Engineer: What surface of the SaV-like target does this antibody Fv cover?

Analyst: A mostly helical face, where arginines and other charged residues mix with exposed aromatic rings. Every structure and binding outcome here is a computed prediction, not an assay result.

Engineer: The target sequence is: MKDHDPVNRPKHYTSHPSGVECIEVTEHFNFNLGNAVKYLWRAGLKGDALEDLQKARYYVDREIGRIELERLRAERF

The starting binder is: VH: EVQLVESGGGLVQPGGSLRLSCAASGFTVSDYSIHWVRQAPGKGLEWVAYIAAGYGVTSYADSVKGRFTISADTSKNTAYLQMNSLRAEDTAVYYCARSLSPVHNFLAYWGQGTLVTVSS VL: DIQMTQSPSSLSASVGDRVTITCRASQSIGYGLAWYQQKPGKAPKLLIYSATSLQSGVPSRFSGSRSGTDFTLTISSLQPEDFATYYCQQDNLNSLPVTFGQGTKVEIK

Backbone model:
Amino acid sequence: MKDHDPVNRPKHYTSHPSGVECIEVTEHFNFNLGNAVKYLWRAGLKGDALEDLQKARYYVDREIGRIELERLRAERF
Amino acid sequence: EVQLVESGGGLVQPGGSLRLSCAASGFTVSDYSIHWVRQAPGKGLEWVAYIAAGYGVTSYADSVKGRFTISADTSKNTAYLQMNSLRAEDTAVYYCARSLSPVHNFLAYWGQGTLVTVSS
Amino acid sequence: DIQMTQSPSSLSASVGDRVTITCRASQSIGYGLAWYQQKPGKAPKLLIYSATSLQSGVPSRFSGSRSGTDFTLTISSLQPEDFATYYCQQDNLNSLPVTFGQGTKVEIK
Repeated sequence: MKDHDPVNRPKHYTSHPSGVECIEVTEHFNFNLGNAVKYLWRAGLKGDALEDLQKARYYVDREIGRIELERLRAERF
Repeated sequence: EVQLVESGGGLVQPGGSLRLSCAASGFTVSDYSIHWVRQAPGKGLEWVAYIAAGYGVTSYADSVKGRFTISADTSKNTAYLQMNSLRAEDTAVYYCARSLSPVHNFLAYWGQGTLVTVSS
Repeated sequence: DIQMTQSPSSLSASVGDRVTITCRASQSIGYGLAWYQQKPGKAPKLLIYSATSLQSGVPSRFSGSRSGTDFTLTISSLQPEDFATYYCQQDNLNSLPVTFGQGTKVEIK
């Protein structure tokens, strides 16, 4: 349960409401997926959410490209 | 026809600044990544920075972080490299290049290069 | 960062020779490798992308191959216009930044 004193806590809870640090999640992903999660993590908490969503999309699109190339090369043979 | 034309090179003293331009035609700058790659006289290719403007992503080589800033102006279809705190080791021909696709950074199209000389 | 070690640094060859240039990645990059040709005073030109795919307009005497983290550019019969410097470059789609090999100069014997 979140702290029931929201006036004193809301401002410094710009981090994720779960209390989990971003690195604890992202360290279990590859480079692309780790960055995508990082920017999704940020989009709800600080800065320009649209900008962070655009960055997250970049890393998702990179990972899709990586998987597609692997599949294309495997299927040729 | 895809073209990239660099400009803005020249002679500058150490500690000075220059802004390079990469004017693009035949494609929309924000649909691809634009890279700066430099080559010191008699040396190999060194990647400097890129921008994927449609995604708002930039990245820099460690040797230029904090000194160089890459940007794009989609209304002019042009990318820029702002170079500050220039050093003698920044002397090179600077090429801009476009990626093969939005996410594959194989550099399919290159400009002619612009020479930057950093000398007392 | 992924380091690309290119060999040899230079070679001398005659027109008609079969020329082989290698590039080794410091870790797996899959098929995320390109080859470039650069002639003096000119911008690099993409020859091979995705390790084995020939770029449009590139003569079929150029080919690329992969064995694990070892990549090879082969020129089956060297032509006068092939005397140049060749660079490999990685983009394995799972790392940044992009990395070039140090180059291989092919000179006339």

Analyst: Numbering runs sequentially along each chain. H: and L: mark the binder's heavy and light chains; unprefixed residues are the target's. The heavy chain covers K55 to R62, while the light chain reaches F31, N32 and R62 to R73. Each mutant is compared with the parent sequence, the best design so far.

Engineer: Evaluate H:G56->E, H:H104->N and L:L93->Q together.

Analyst: The mutant probably matches the parent. In CDR-H2, H:E56 gains contact with E51, Q54 and K55, but brings like charges together at E51. In CDR-L3, L:Q93 gives up leucine's packing against R62 and R66 and its backbone hydrogen bond to N32. Position H:104 stays peripheral. Gains and losses may cancel, and the parent stays.

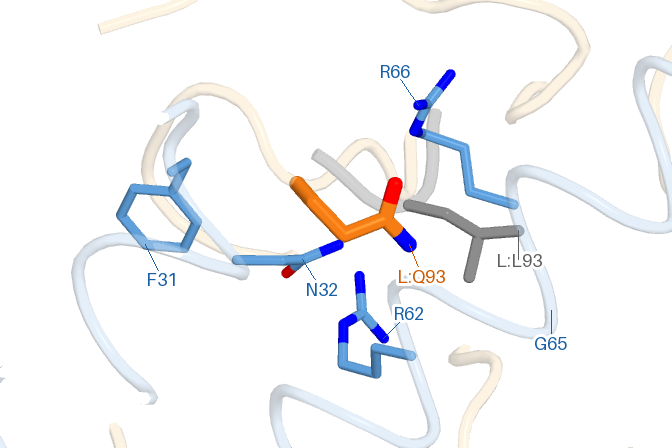
L:L93->Q, with the old side chain gray, the new one orange, and target residues including F31, N32, R62 and R66 blue. In every panel, a dashed line is a polar contact in that particular model; the description keeps to bonds found in a majority of the models.

Engineer: Is weaker binding predicted with H:Y55->F and L:Y31->N?

Analyst: Yes, it is predicted to be far weaker, and no reliable pose emerges. H:Y55 lies against R57, Y58 and D61, hydrogen-bonding to D61, while L:Y31 in CDR-L1 covers L69 and R73. The mutant removes one tyrosine's hydroxyl and the other's ring, so blame cannot be divided.

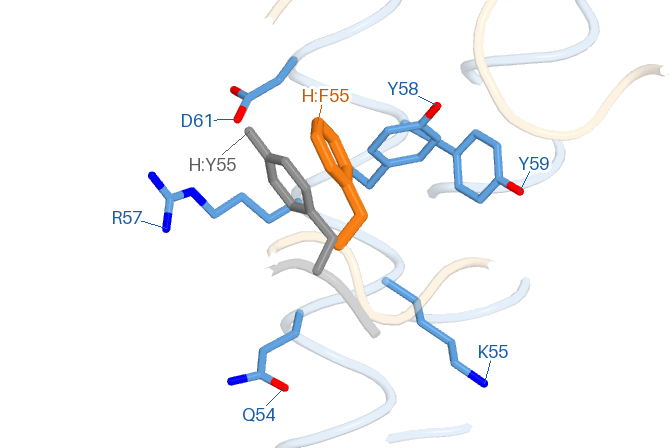
H:Y55->F laid onto the parent's pose, near R57, Y58 and D61.

Engineer: Do H:Y55->W and L:S50->P compromise recognition?

Analyst: No, predicted recognition is unaffected, and the parent stays. Tryptophan keeps only the Y58 contact, suggesting the D61 hydrogen bond is dispensable. In CDR-L2, proline keeps L69 and reaches L72, while several light-chain contacts with R73 disappear.

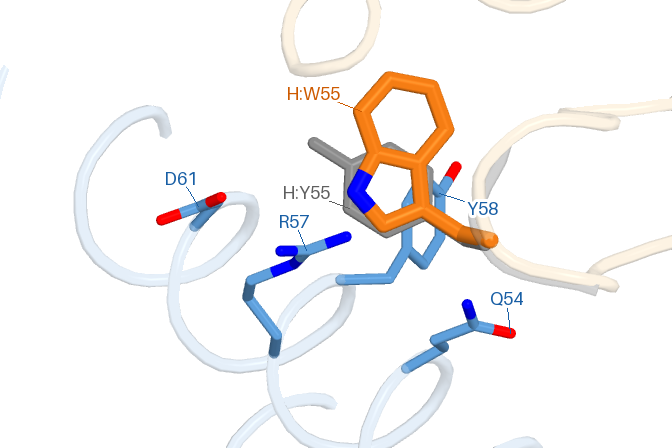
H:Y55->W beside R57, Y58 and D61.

Engineer: Would L:S50->V alone be expected to raise or lower binding?

Analyst: Likely neither. Valine still rests on L69, and losing the backbone hydrogen bond to R73 seems to cost little. Serine stays.

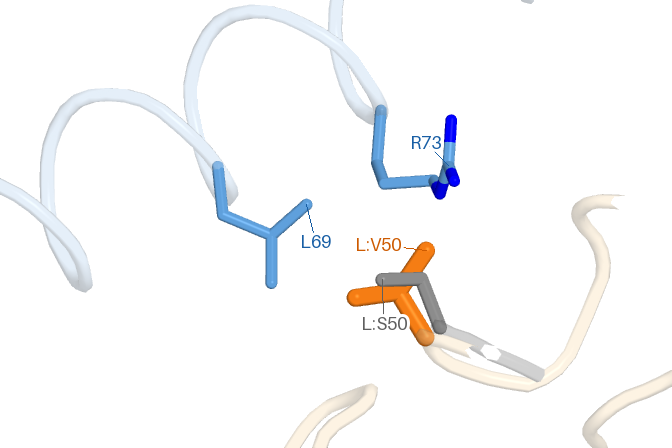
L:S50->V beside L69 and R73.

Engineer: Evaluate L:N92->R.

Analyst: It probably underperforms the parent. The asparagine only grazes R66, and the mutant has no dependable pose. A long cation may be unwelcome near R62 and R66, though no contact confirms that.

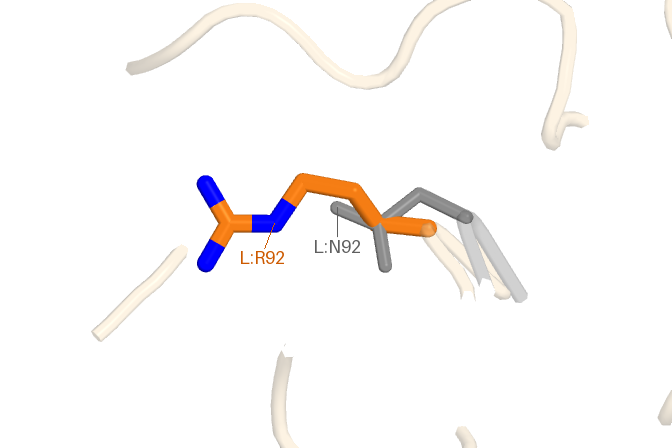
L:N92->R, with no target residue close enough to draw.

Engineer: Is weaker binding expected from L:Y31->W?

Analyst: No, better binding is expected. Tryptophan meets the same L69 and R73, and its broader ring plausibly covers the leucine and the arginine's flat surface more fully. Elsewhere, the H:G54 backbone gains a hydrogen bond to R57, and L:N94 settles against F31. This becomes the parent sequence.

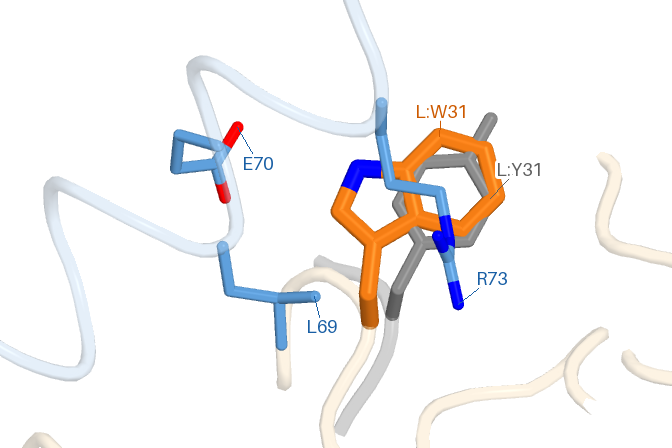
L:Y31->W beside L69, E70 and R73.

Engineer: Do H:N105->H, L:T52->Q and L:L96->D compromise recognition?

Analyst: No, predicted recognition improves. In CDR-H3, histidine hydrogen-bonds to Y58, which asparagine only brushes, and H:V103 now packs there too. L:Q52 trades threonine's hydrogen bond to R73 for packing, and L:D96 keeps leucine's F31 contact. Closer engagement of Y58 may help, but no substitution is isolated. All three carry forward.

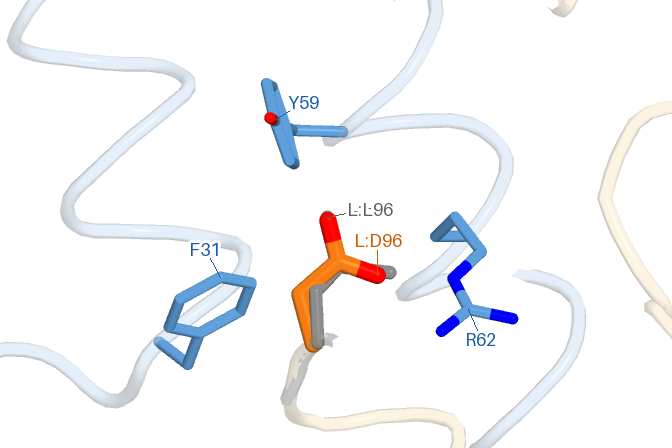
L:L96->D beside F31, Y59 and R62.

Engineer: Would L:W31->E be expected to raise or lower binding?

Analyst: Lower it, most likely. Glutamate still touches L69 and R73 and adds a salt bridge to R73, while L:N94 loses its packing on F31. An exposed ion pair apparently cannot replace a broad aromatic surface here, so tryptophan stays.

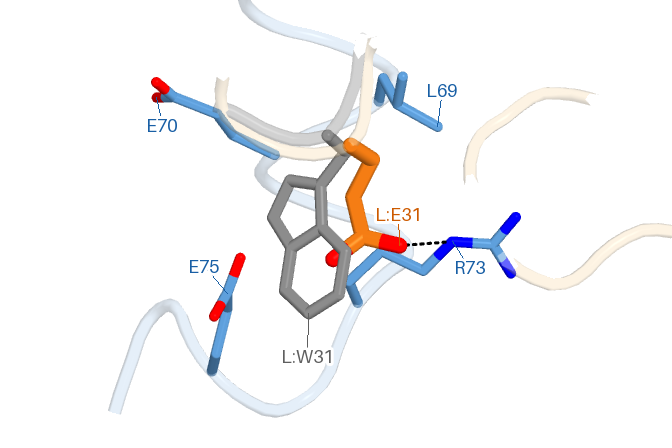
L:W31->E beside L69, E70, R73 and E75.

Engineer: Evaluate L:S50->E.

Analyst: It probably matches the parent. Like serine, glutamate contacts L69 and hydrogen-bonds to R73 through the backbone, with no salt bridge. L:N92 and L:L93 lose contacts with R62, and H:H104 with G65, at no evident cost. The parent is unchanged.

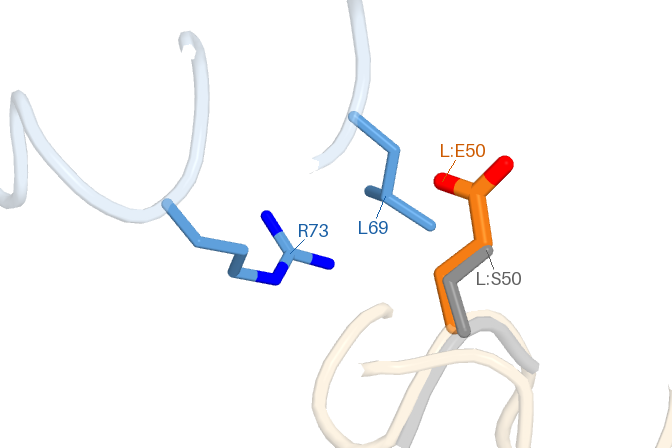
L:S50->E beside L69 and R73.

Engineer: Is weaker binding expected from L:S95->L?

Analyst: Yes, weaker binding is predicted. Leucine keeps the backbone hydrogen bond to R62 and reaches F31, but neighboring L:N94 loses its F31 packing and its hydrogen bond to the N32 backbone. The extra bulk may displace a better arrangement.

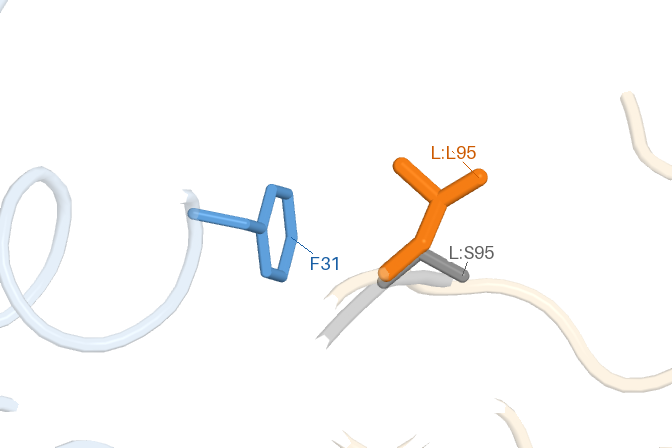
L:S95->L beside F31.

Engineer: Does L:S50->E combined with L:P97->L compromise recognition?

Analyst: No, recognition is predicted to improve. L:E50 behaves as before, with the same losses elsewhere. Neither residue at L:97 steadily touches the target, but L:D96 now packs against Y59 and hydrogen-bonds to it. Since L:S50->E alone is neutral, replacing proline probably makes the difference, perhaps by letting CDR-L3 adjust. Both join the parent sequence.

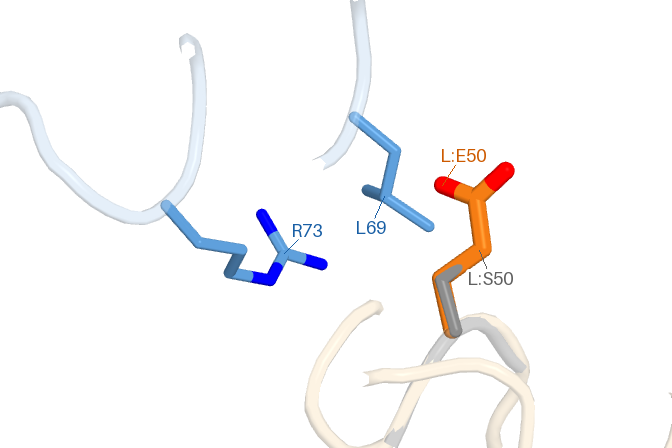
L:S50->E in the double mutant, beside L69 and R73.

Engineer: Would H:H104->Q be expected to raise or lower binding?

Analyst: Neither; predicted binding is about the same. Histidine skims G65, and glutamine skims G65 and R62, so neither offers much. L:N94 gains a hydrogen bond to N32 without clear benefit, and histidine stays.

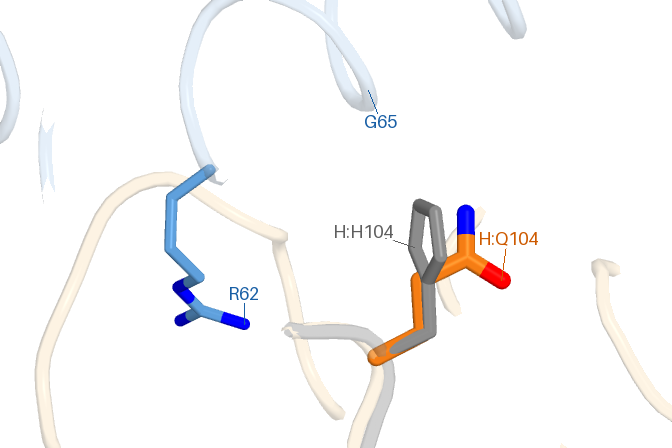
H:H104->Q beside R62 and G65.

Engineer: Evaluate L:S53->A with L:D96->T.

Analyst: The mutant probably underperforms the parent. Alanine cannot make serine's hydrogen bond to R73, and threonine touches F31 and Y59 without aspartate's bond to Y59. L:L93 and L:N94 also lose contacts along N30 to N32. Either substitution could be responsible, and neither is kept.

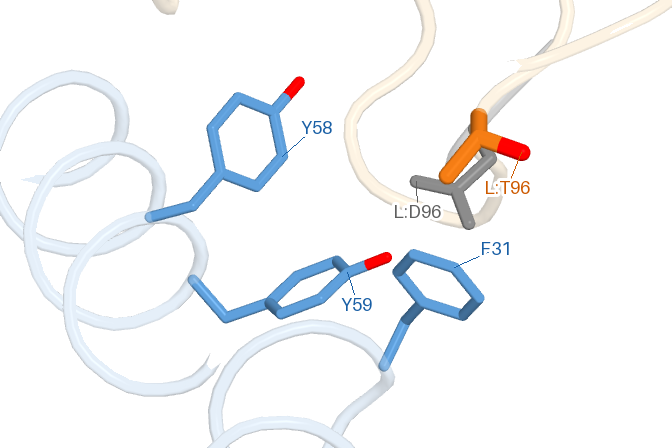
L:D96->T beside F31, Y58 and Y59.

Engineer: Is weaker binding predicted with L:E50->D and L:Q52->K?

Analyst: No, comparable binding is expected. Aspartate preserves the L69 and R73 contacts. Lysine lies against R73 as glutamine does, despite the like charge, perhaps because this edge is open to solvent. The parent stays.

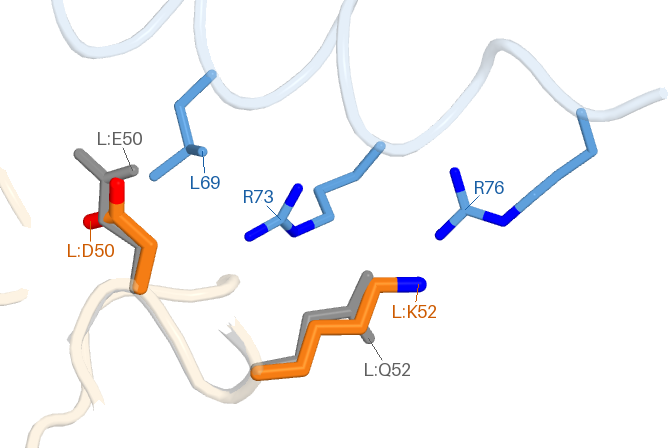
L:E50->D and L:Q52->K beside L69, R73 and R76.

Engineer: Does H:V57->I compromise recognition?

Analyst: No, predicted recognition is about the same. Isoleucine keeps K55 and Y58 and extends to Y59, but valine seems to supply enough hydrophobic surface, and it stays.

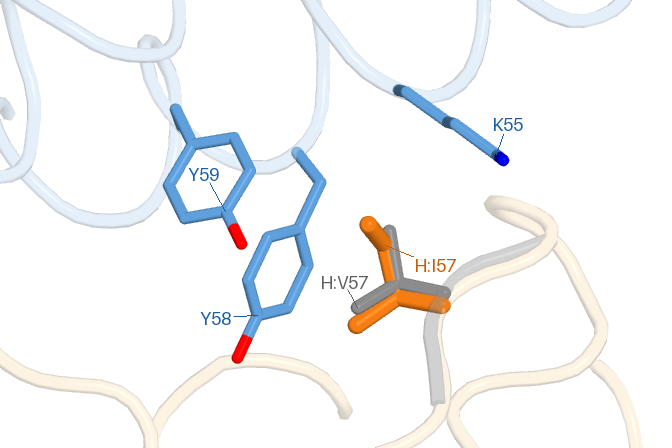
H:V57->I beside K55, Y58 and Y59.

Engineer: Would H:Y55->G with L:Q52->N be expected to raise or lower binding?

Analyst: Lower it greatly, most likely. Glycine loses the tyrosine's contacts with R57, Y58 and D61, and the pose shifts. H:Y50 and H:V103 let go of Y58, H:G54 loses R57, and L:N52 hydrogen-bonds to E51, far from R73. The missing ring is the likelier cause, though the substitutions are not separated.

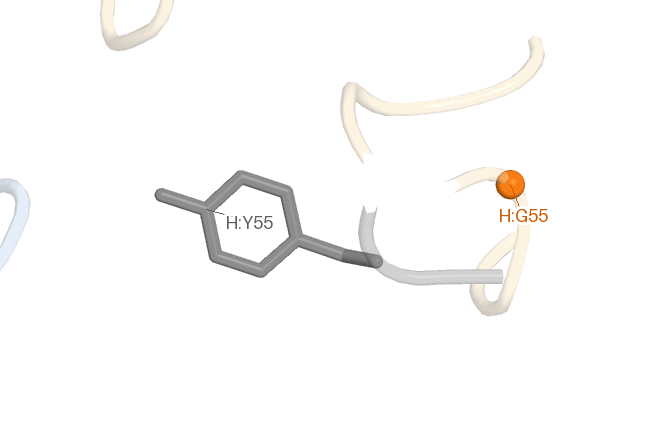
H:Y55->G, with the parent laid onto the new pose and no target residue close enough to draw.

Engineer: Which design comes out best overall?

Analyst: The one carrying H:N105->H, L:Y31->W, L:S50->E, L:T52->Q, L:L96->D and L:P97->L. It is predicted to bind far better than the start, with moderate confidence in its interface. Its sequence is: VH: EVQLVESGGGLVQPGGSLRLSCAASGFTVSDYSIHWVRQAPGKGLEWVAYIAAGYGVTSYADSVKGRFTISADTSKNTAYLQMNSLRAEDTAVYYCARSLSPVHHFLAYWGQGTLVTVSS VL: DIQMTQSPSSLSASVGDRVTITCRASQSIGWGLAWYQQKPGKAPKLLIYEAQSLQSGVPSRFSGSRSGTDFTLTISSLQPEDFATYYCQQDNLNSDLVTFGQGTKVEIK

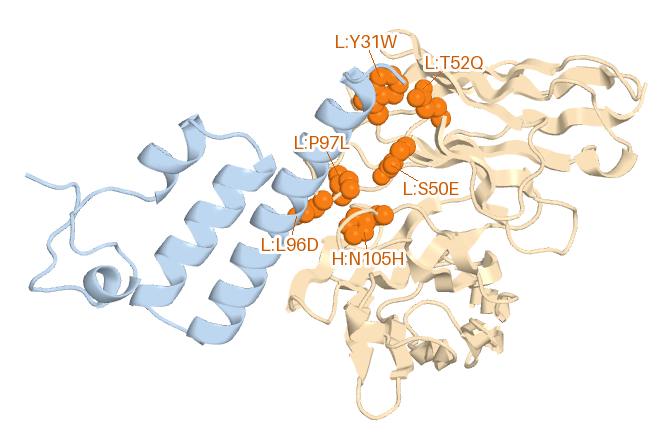
The final complex, with the target pale blue, the binder pale orange and side chains that differ from the start as orange spheres.

Engineer: What does this target want from a binder?

Analyst: The predictions favor surrounding Y58 with a large aromatic at H:55, aliphatic side chains at H:57 and H:103, and hydrogen-bonding partners at H:50 and H:105. L69 and R73 favor a broad ring at L:31, with tryptophan the best tried. R62 is held by the L:D91 salt bridge and by backbone hydrogen bonds from H:V103 and L:S95.

Around F31, N32 and Y59, the predictions favor keeping L:N94, a small residue at L:95, aspartate at L:96 and leucine over proline at L:97. Positions L:50, H:104 and H:57 tolerate the changes tried.

The predictions argue against arginine at L:92, bulk at L:95, removing the ring at L:31 or H:55, and giving up the L:S53 and L:D96 hydrogen bonds together. Even on this arginine-rich face, a new salt bridge is not expected to repay the loss of good aromatic packing.